The target is a cysteine desulfurase from Bombilactobacillus.

Target sequence: MAKTAHVLGDSNWYRVNPKIKVYSLMDRGFQTSPKGNFLLQQPISGNSPYSASYQLKIRIQQDLQNLRMDTTDEHGLQIINIFKLKDKEQVIEQYNFAIADLVEREILELVKK

Starting nanobody, numbered sequentially along the chain: QVQLVEYGGGSVQAGGYLRLSCVASGSILSFLFMGWYRQAPGKERELVASISVVEIINYADSVKGRFTISRDNAKNTVYLQMNSLKPEDTAVYYCAAIGRRSPRDRYWGQGTQVTVSS

Predicted structure:
Amino acid sequence: MAKTAHVLGDSNWYRVNPKIKVYSLMDRGFQTSPKGNFLLQQPISGNSPYSASYQLKIRIQQDLQNLRMDTTDEHGLQIINIFKLKDKEQVIEQYNFAIADLVEREILELVKK
Amino acid sequence: QVQLVEYGGGSVQAGGYLRLSCVASGSILSFLFMGWYRQAPGKERELVASISVVEIINYADSVKGRFTISRDNAKNTVYLQMNSLKPEDTAVYYCAAIGRRSPRDRYWGQGTQVTVSS
């Protein structure tokens, strides 16, 4: 966990948005743990039954500052570089959509270079 | 519905540059992101560059460092500056816009030809 994070293969880095509200996390579908940490697990492989499935996994600690971001297999166990997949186009599009949505909702913030 | 029109395609020698424009018939603030795709003969359409309403930018590896995407909200226009052009960049370039509801809420332009000769 760190105060900035990125997904393997993505050159863009993110932090928790300083304006973050807990209700935005709940509305977006983050789940809470007993320790107050927040977890999002979202499919990013579309809805084709013939495609491999992948997930976007985002963890935000209860401090609302420390986070981790991963793209994984469908079970959330193995980290996958989605940018190196053979048939990567739809996976990357769904990933990019999800990240843009999280930034628009003021959950994440792009770290400016 | 929203219409996207591409401008700025043409023929150029390798090492040259072109600037593409995509003009939307309505406000581009209504889209979560916009981008450029390209399709060469016999190949699948591929993402070249995208820019979100909050200015998250992504590039294909093959164009990173050579192409720059930008947006002008007042003109409802997205640009692609293409530098150090290579024959491999020859393709029809399509503007795309993606609405806020889902990745499938997508609109396409008619495309503009870019030809890079060696």

All structures and binding effects described here were predicted computationally, and none was measured at the bench.

## Mutant 1: Arg100 to Thr

Changing Arg100 to Thr in the nanobody's CDR3 was computed to be unfavorable. The arginine had formed a salt bridge with the target's Glu104, which a short, neutral threonine cannot do. That loss probably mattered, although the mutant's placement was too uncertain to read its contacts. The starting design remained the parent.

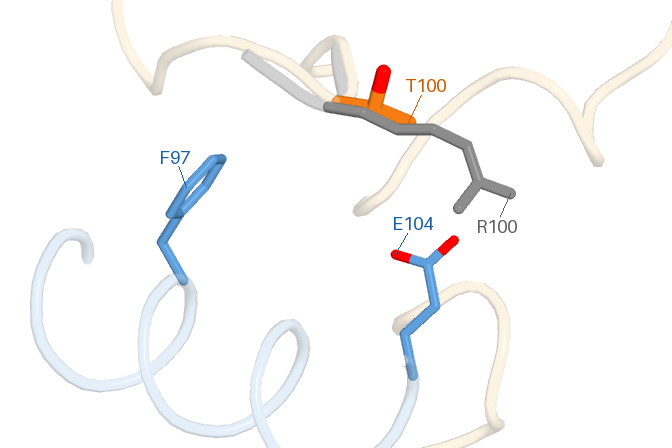
Arg100 to Thr near target Phe97 and Glu104, with the old side chain gray, the new one orange and target residues blue. In every panel, a dashed line is a polar contact in that particular model; the text counts only contacts that most of the models share.

## Mutant 2: Phe33 to Ile

With Phe33 changed to Ile in CDR1, the nanobody was predicted to bind much more tightly. Phenylalanine had rested against Asn96 and Phe97 on a target helix; isoleucine kept both and added Ala100. A branched aliphatic group seemed to fit this surface better than a flat ring. This mutant became the parent.

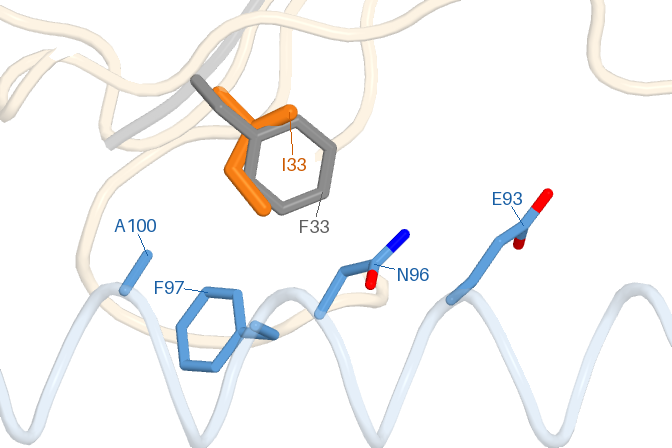
Phe33 to Ile beside target Glu93, Asn96, Phe97 and Ala100.

## Mutant 3: Ile57 to Ala

Substituting Ile57 to Ala in CDR2 sent computed binding sharply down, so the parent stayed. The backbone hydrogen bond to target Asn12 survived, but the neighboring binder residue Ile56 lost contact with target Ile99. The larger side chain may have helped hold the loop in shape.

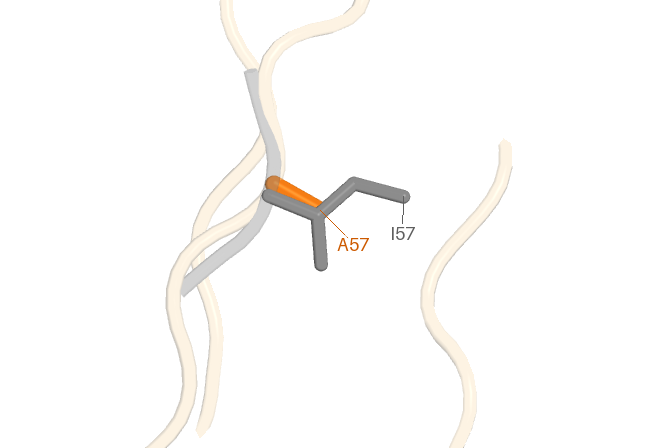
Ile57 to Ala, with no target residue near enough to show.

## Mutant 4: Arg104 to Asn

The CDR3 substitution Arg104 to Asn left predicted binding essentially unchanged and was not kept. Arginine had leaned on the target's Asn47, whereas asparagine found no lasting partner, suggesting that this contact contributed little.

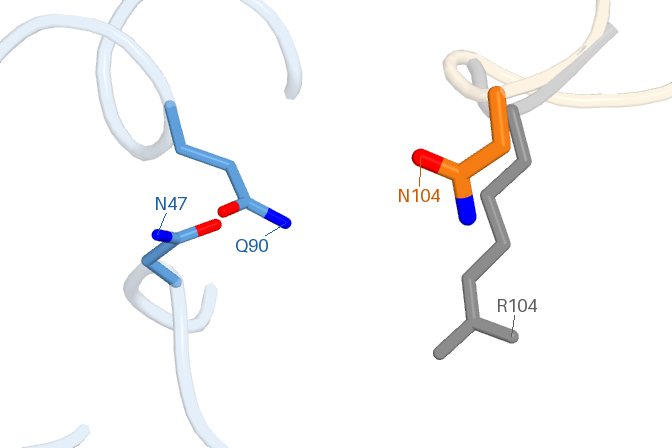
Arg104 to Asn near target Asn47 and Gln90.

## Mutant 5: Arg101 to Leu

Arg101 to Leu, also in CDR3, came out level with the parent in the prediction. Both side chains only grazed target Phe97, so trading a charge for a hydrophobic group apparently had little to act on. Arg101 was retained.

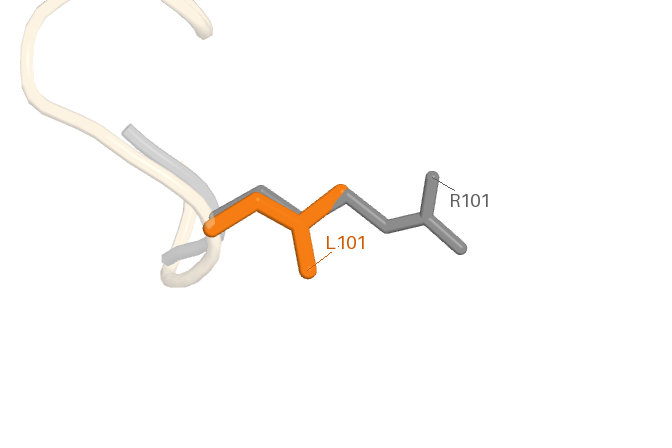
Arg101 to Leu, with no target residue within drawing distance.

## Mutant 6: Ile56 to Glu

Taking Ile56 to Glu in CDR2 was computed to be strongly unfavorable, and the parent stood. Isoleucine had nestled against the target's Ile99 and Val103. Glutamate gave these up to lie against and hydrogen-bond with target Tyr14, while the binder's Val54 lost contact with target Glu104. The new bond was evidently poor compensation for bringing a carboxylate to a hydrophobic patch.

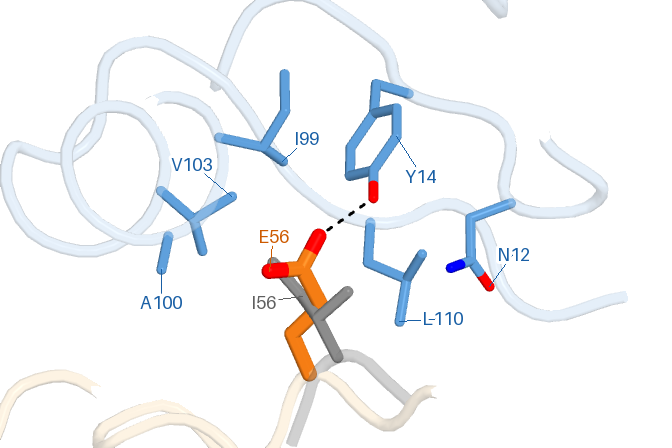
Ile56 to Glu among target Asn12, Tyr14, Ile99, Ala100, Val103 and Leu110.

## Mutant 7: Leu32 to Phe

The mutant carrying Leu32 to Phe in CDR1 was predicted to bind more weakly and was dropped. The ring kept leucine's contacts with target Phe97, Ala100 and Asp101 and also reached Glu104, but the binder's Ile33 lost target Ala100. Extra bulk may have widened the footprint at the expense of its neighbor's fit.

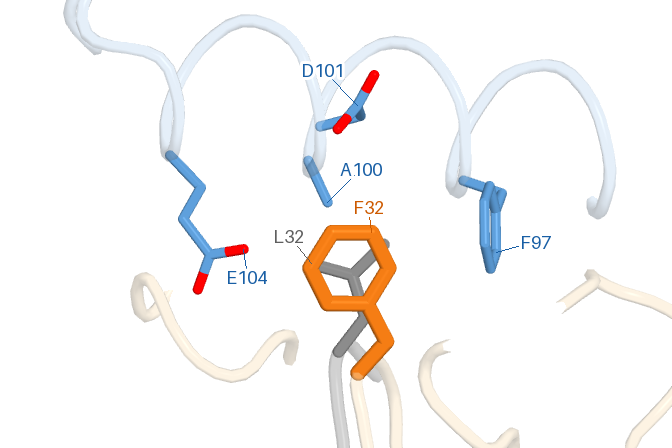
Leu32 to Phe against target Phe97, Ala100, Asp101 and Glu104.

## Mutant 8: Ile56 to Val

Shortening Ile56 to Val made no appreciable difference to computed binding, and isoleucine stayed. Valine still met target Val103 but no longer reached Ile99. Taken with the glutamate result, this suggested that nonpolar character mattered more at this CDR2 position than exact length.

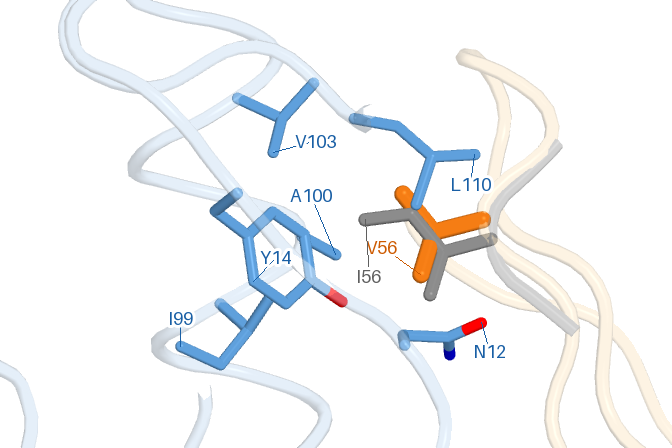
Ile56 to Val among target Asn12, Tyr14, Ile99, Ala100, Val103 and Leu110.

## Mutant 9: Glu55 to Gly

Computed binding went up with Glu55 to Gly in CDR2, and this mutant became the parent. Either residue merely brushed target Leu110, so the contacts did not explain the gain. Glycine may have eased the loop's turn, or removing a negative charge may have suited the acidic target surface.

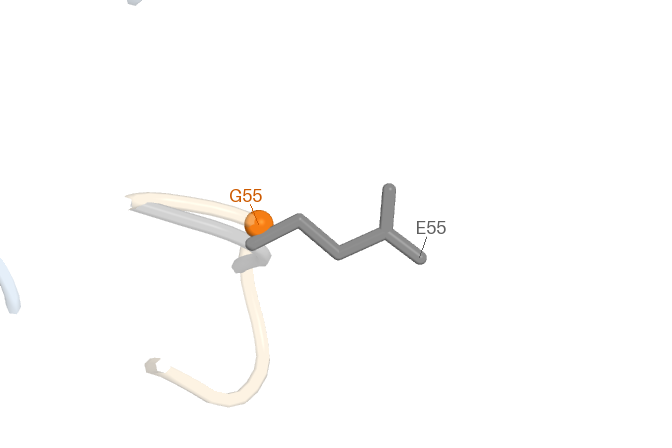
Glu55 to Gly, with no target residue close enough to appear.

## Mutant 10: Val53 to Tyr

Val53 to Tyr, again in CDR2, came out far behind in the prediction and was discarded. Tyrosine, like valine, made only glancing contact with target Glu104. Nothing in the contacts accounted for so large a drop, though the ring may have crowded the binder's own loops.

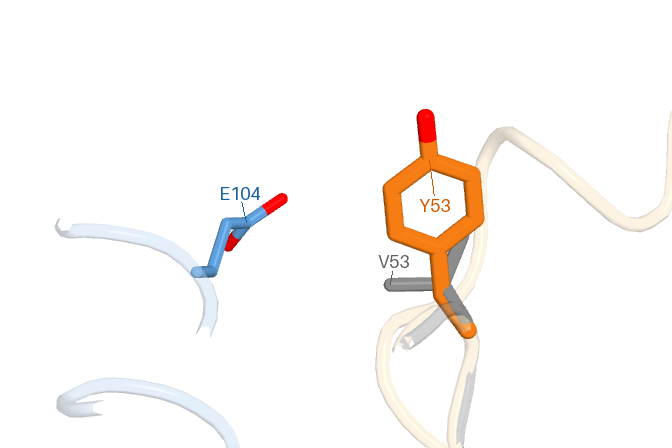
Val53 to Tyr near target Glu104.

## Mutant 11: Asn58 to His

Switching Asn58 to His in CDR2 lowered computed binding, leaving the parent in place. Asparagine had hydrogen-bonded to both Asn12 and Asn96 of the target. Histidine bonded to and rested against Asn96 but let go of Asn12. The small amide seemed better shaped to bridge the target's loop and helix.

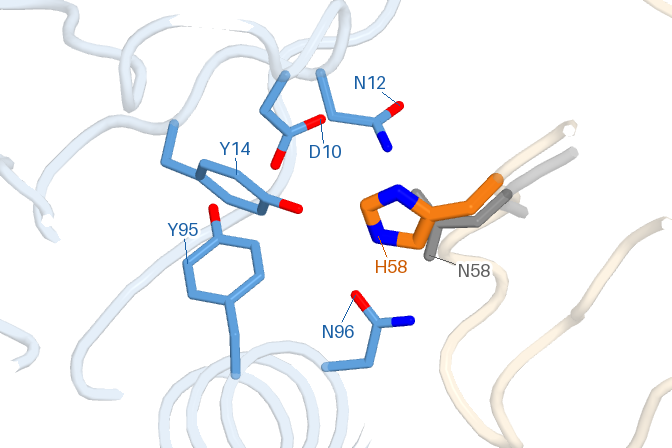
Asn58 to His among target Asp10, Asn12, Tyr14, Tyr95 and Asn96.

## Mutant 12: Ile33 to Val

Trimming Ile33 to Val in CDR1 gave a mutant predicted to bind much more weakly. Isoleucine's close contacts with target Asn96, Phe97 and Ala100 all became marginal, and the binder's Ile56 lost target Ala100. The site appeared exacting, with valine too short and the original phenylalanine too bulky or wrongly shaped. Ile33 was kept.

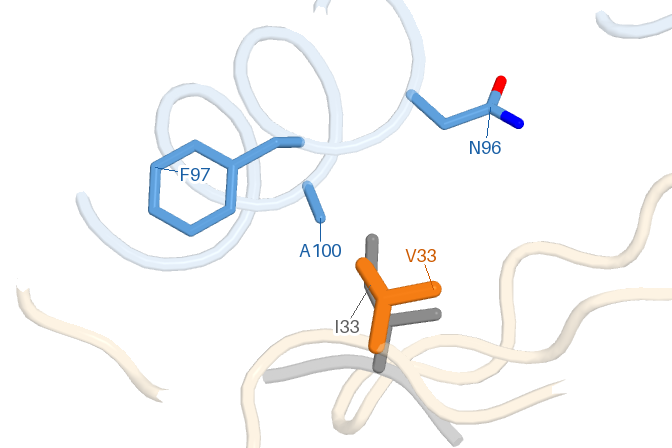
Ile33 to Val facing target Asn96, Phe97 and Ala100.

## Mutant 13: Ser52 to Ala

Ser52 to Ala in CDR2 came out far ahead in the prediction and became the new parent. Both residues only skimmed target Ala100, and the binder's Ile33 actually lost target Phe97, so the contacts offered no explanation. Possibly a hydroxyl was costly to bury beside this nonpolar part of the helix.

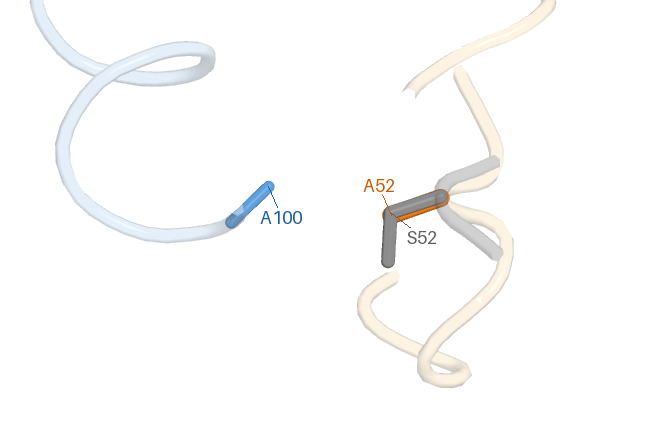
Ser52 to Ala beside target Ala100.

## Mutant 14: Ile98 to Val

The substitution Ile98 to Val in CDR3 was computed to be neutral and was not carried forward. Valine sat against target Phe97 as isoleucine had, so the extra carbon seemed dispensable here.

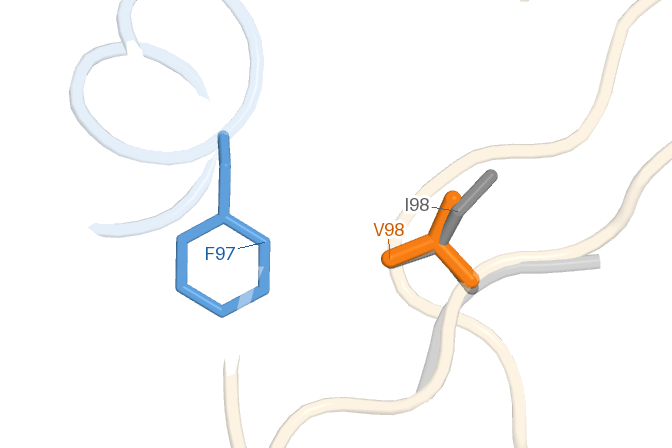
Ile98 to Val against target Phe97.

## Mutant 15: Ser102 to Phe

Computed binding held about steady with Ser102 to Phe in CDR3, so serine stayed. Where serine had scarcely reached target Phe97, the ring lay against Glu93, Gln94 and Phe97, and the binder's Ile98 gained contact with Glu93. However, the binder's Pro103 lost Gln94 and Phe97, and its framework Tyr37 no longer pressed against Glu93. The gains and losses appeared to cancel.

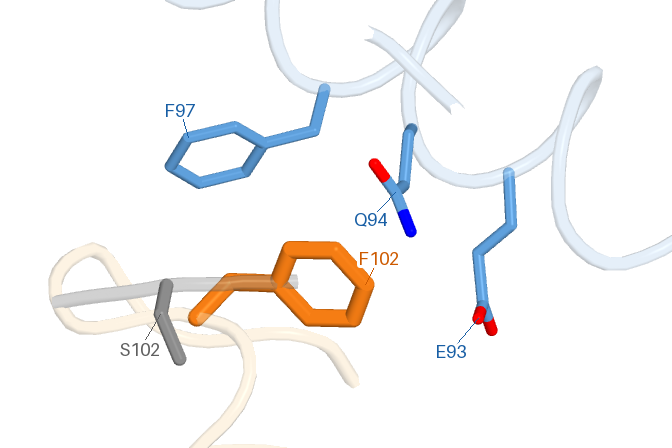
Ser102 to Phe beside target Glu93, Gln94 and Phe97.

## Mutant 16: Pro103 to Met

Changing Pro103 to Met in CDR3 was computed to be unfavorable, and proline was retained. Methionine kept the contacts with target Gln94 and Phe97 and added Glu93, while the binder's Val54 gained target Ala100. Yet the binder's Arg100 stopped lying snugly against target Glu104. Proline's rigidity may have helped position the loop, including that arginine.

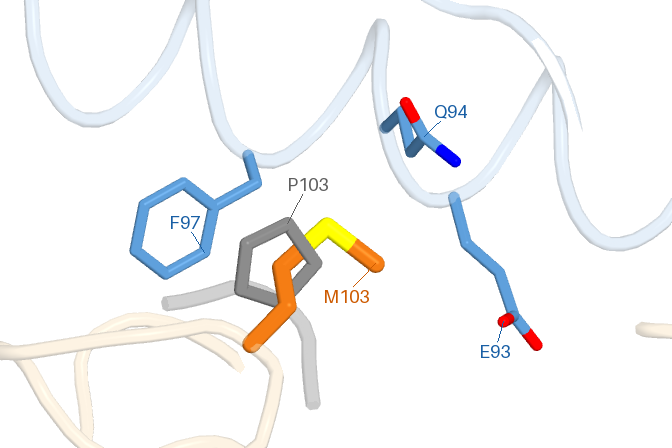
Pro103 to Met beside target Glu93, Gln94 and Phe97.

## The final design

The best design combined Phe33 to Ile, Ser52 to Ala and Glu55 to Gly. It was predicted to bind much more tightly than the starting nanobody, with a confidently modelled interface.

Final sequence: QVQLVEYGGGSVQAGGYLRLSCVASGSILSFLIMGWYRQAPGKERELVASIAVVGIINYADSVKGRFTISRDNAKNTVYLQMNSLKPEDTAVYYCAAIGRRSPRDRYWGQGTQVTVSS

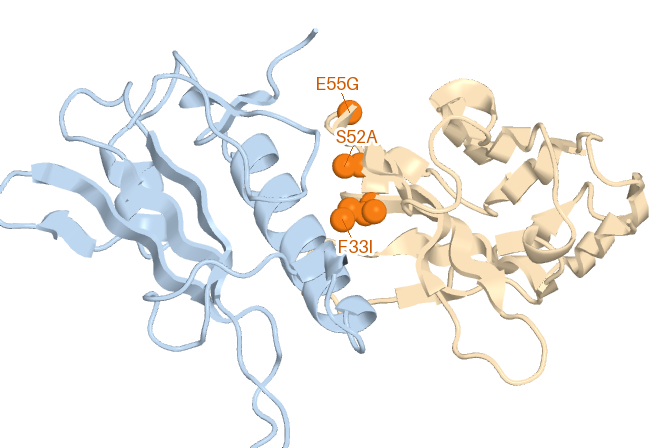
The final complex, with the target pale blue, the binder pale orange and the side chains that differ from the start as orange spheres.

## What this target wants from a binder

The predictions favored close-fitting nonpolar side chains along the target helix running from Glu89 to Glu104. On the binder, that meant isoleucine at position 33 against target Asn96 and Ala100, leucine at 32 and isoleucine or valine at 98 against Phe97, and isoleucine or valine at 56 toward Val103. Binder Val54 also covered target Val103, and Pro103 rested on Gln94 and Phe97. Alanine at 52, valine at 53, glycine at 55 and isoleucine at 57 were preferred despite little side-chain contact with the target.

Around this core, the predictions favored keeping binder Arg100 for its salt bridge to target Glu104, and Asn58 for hydrogen bonding to target Asn12. Binder Arg106 and Tyr37 engaged target Glu93, and the Leu47 backbone bonded to target Glu89, but these positions were never varied. Nor were framework Glu44 and Glu46, which sat near like charges on target Asp87 and Glu89.

The changes to avoid, as predicted, were an acid at binder position 56, aromatic rings at 32, 33, 53 or 58, shorter side chains at 33, 57 or 100, and methionine in place of Pro103. Added contacts did not reliably raise computed binding, particularly when they came at the expense of existing ones.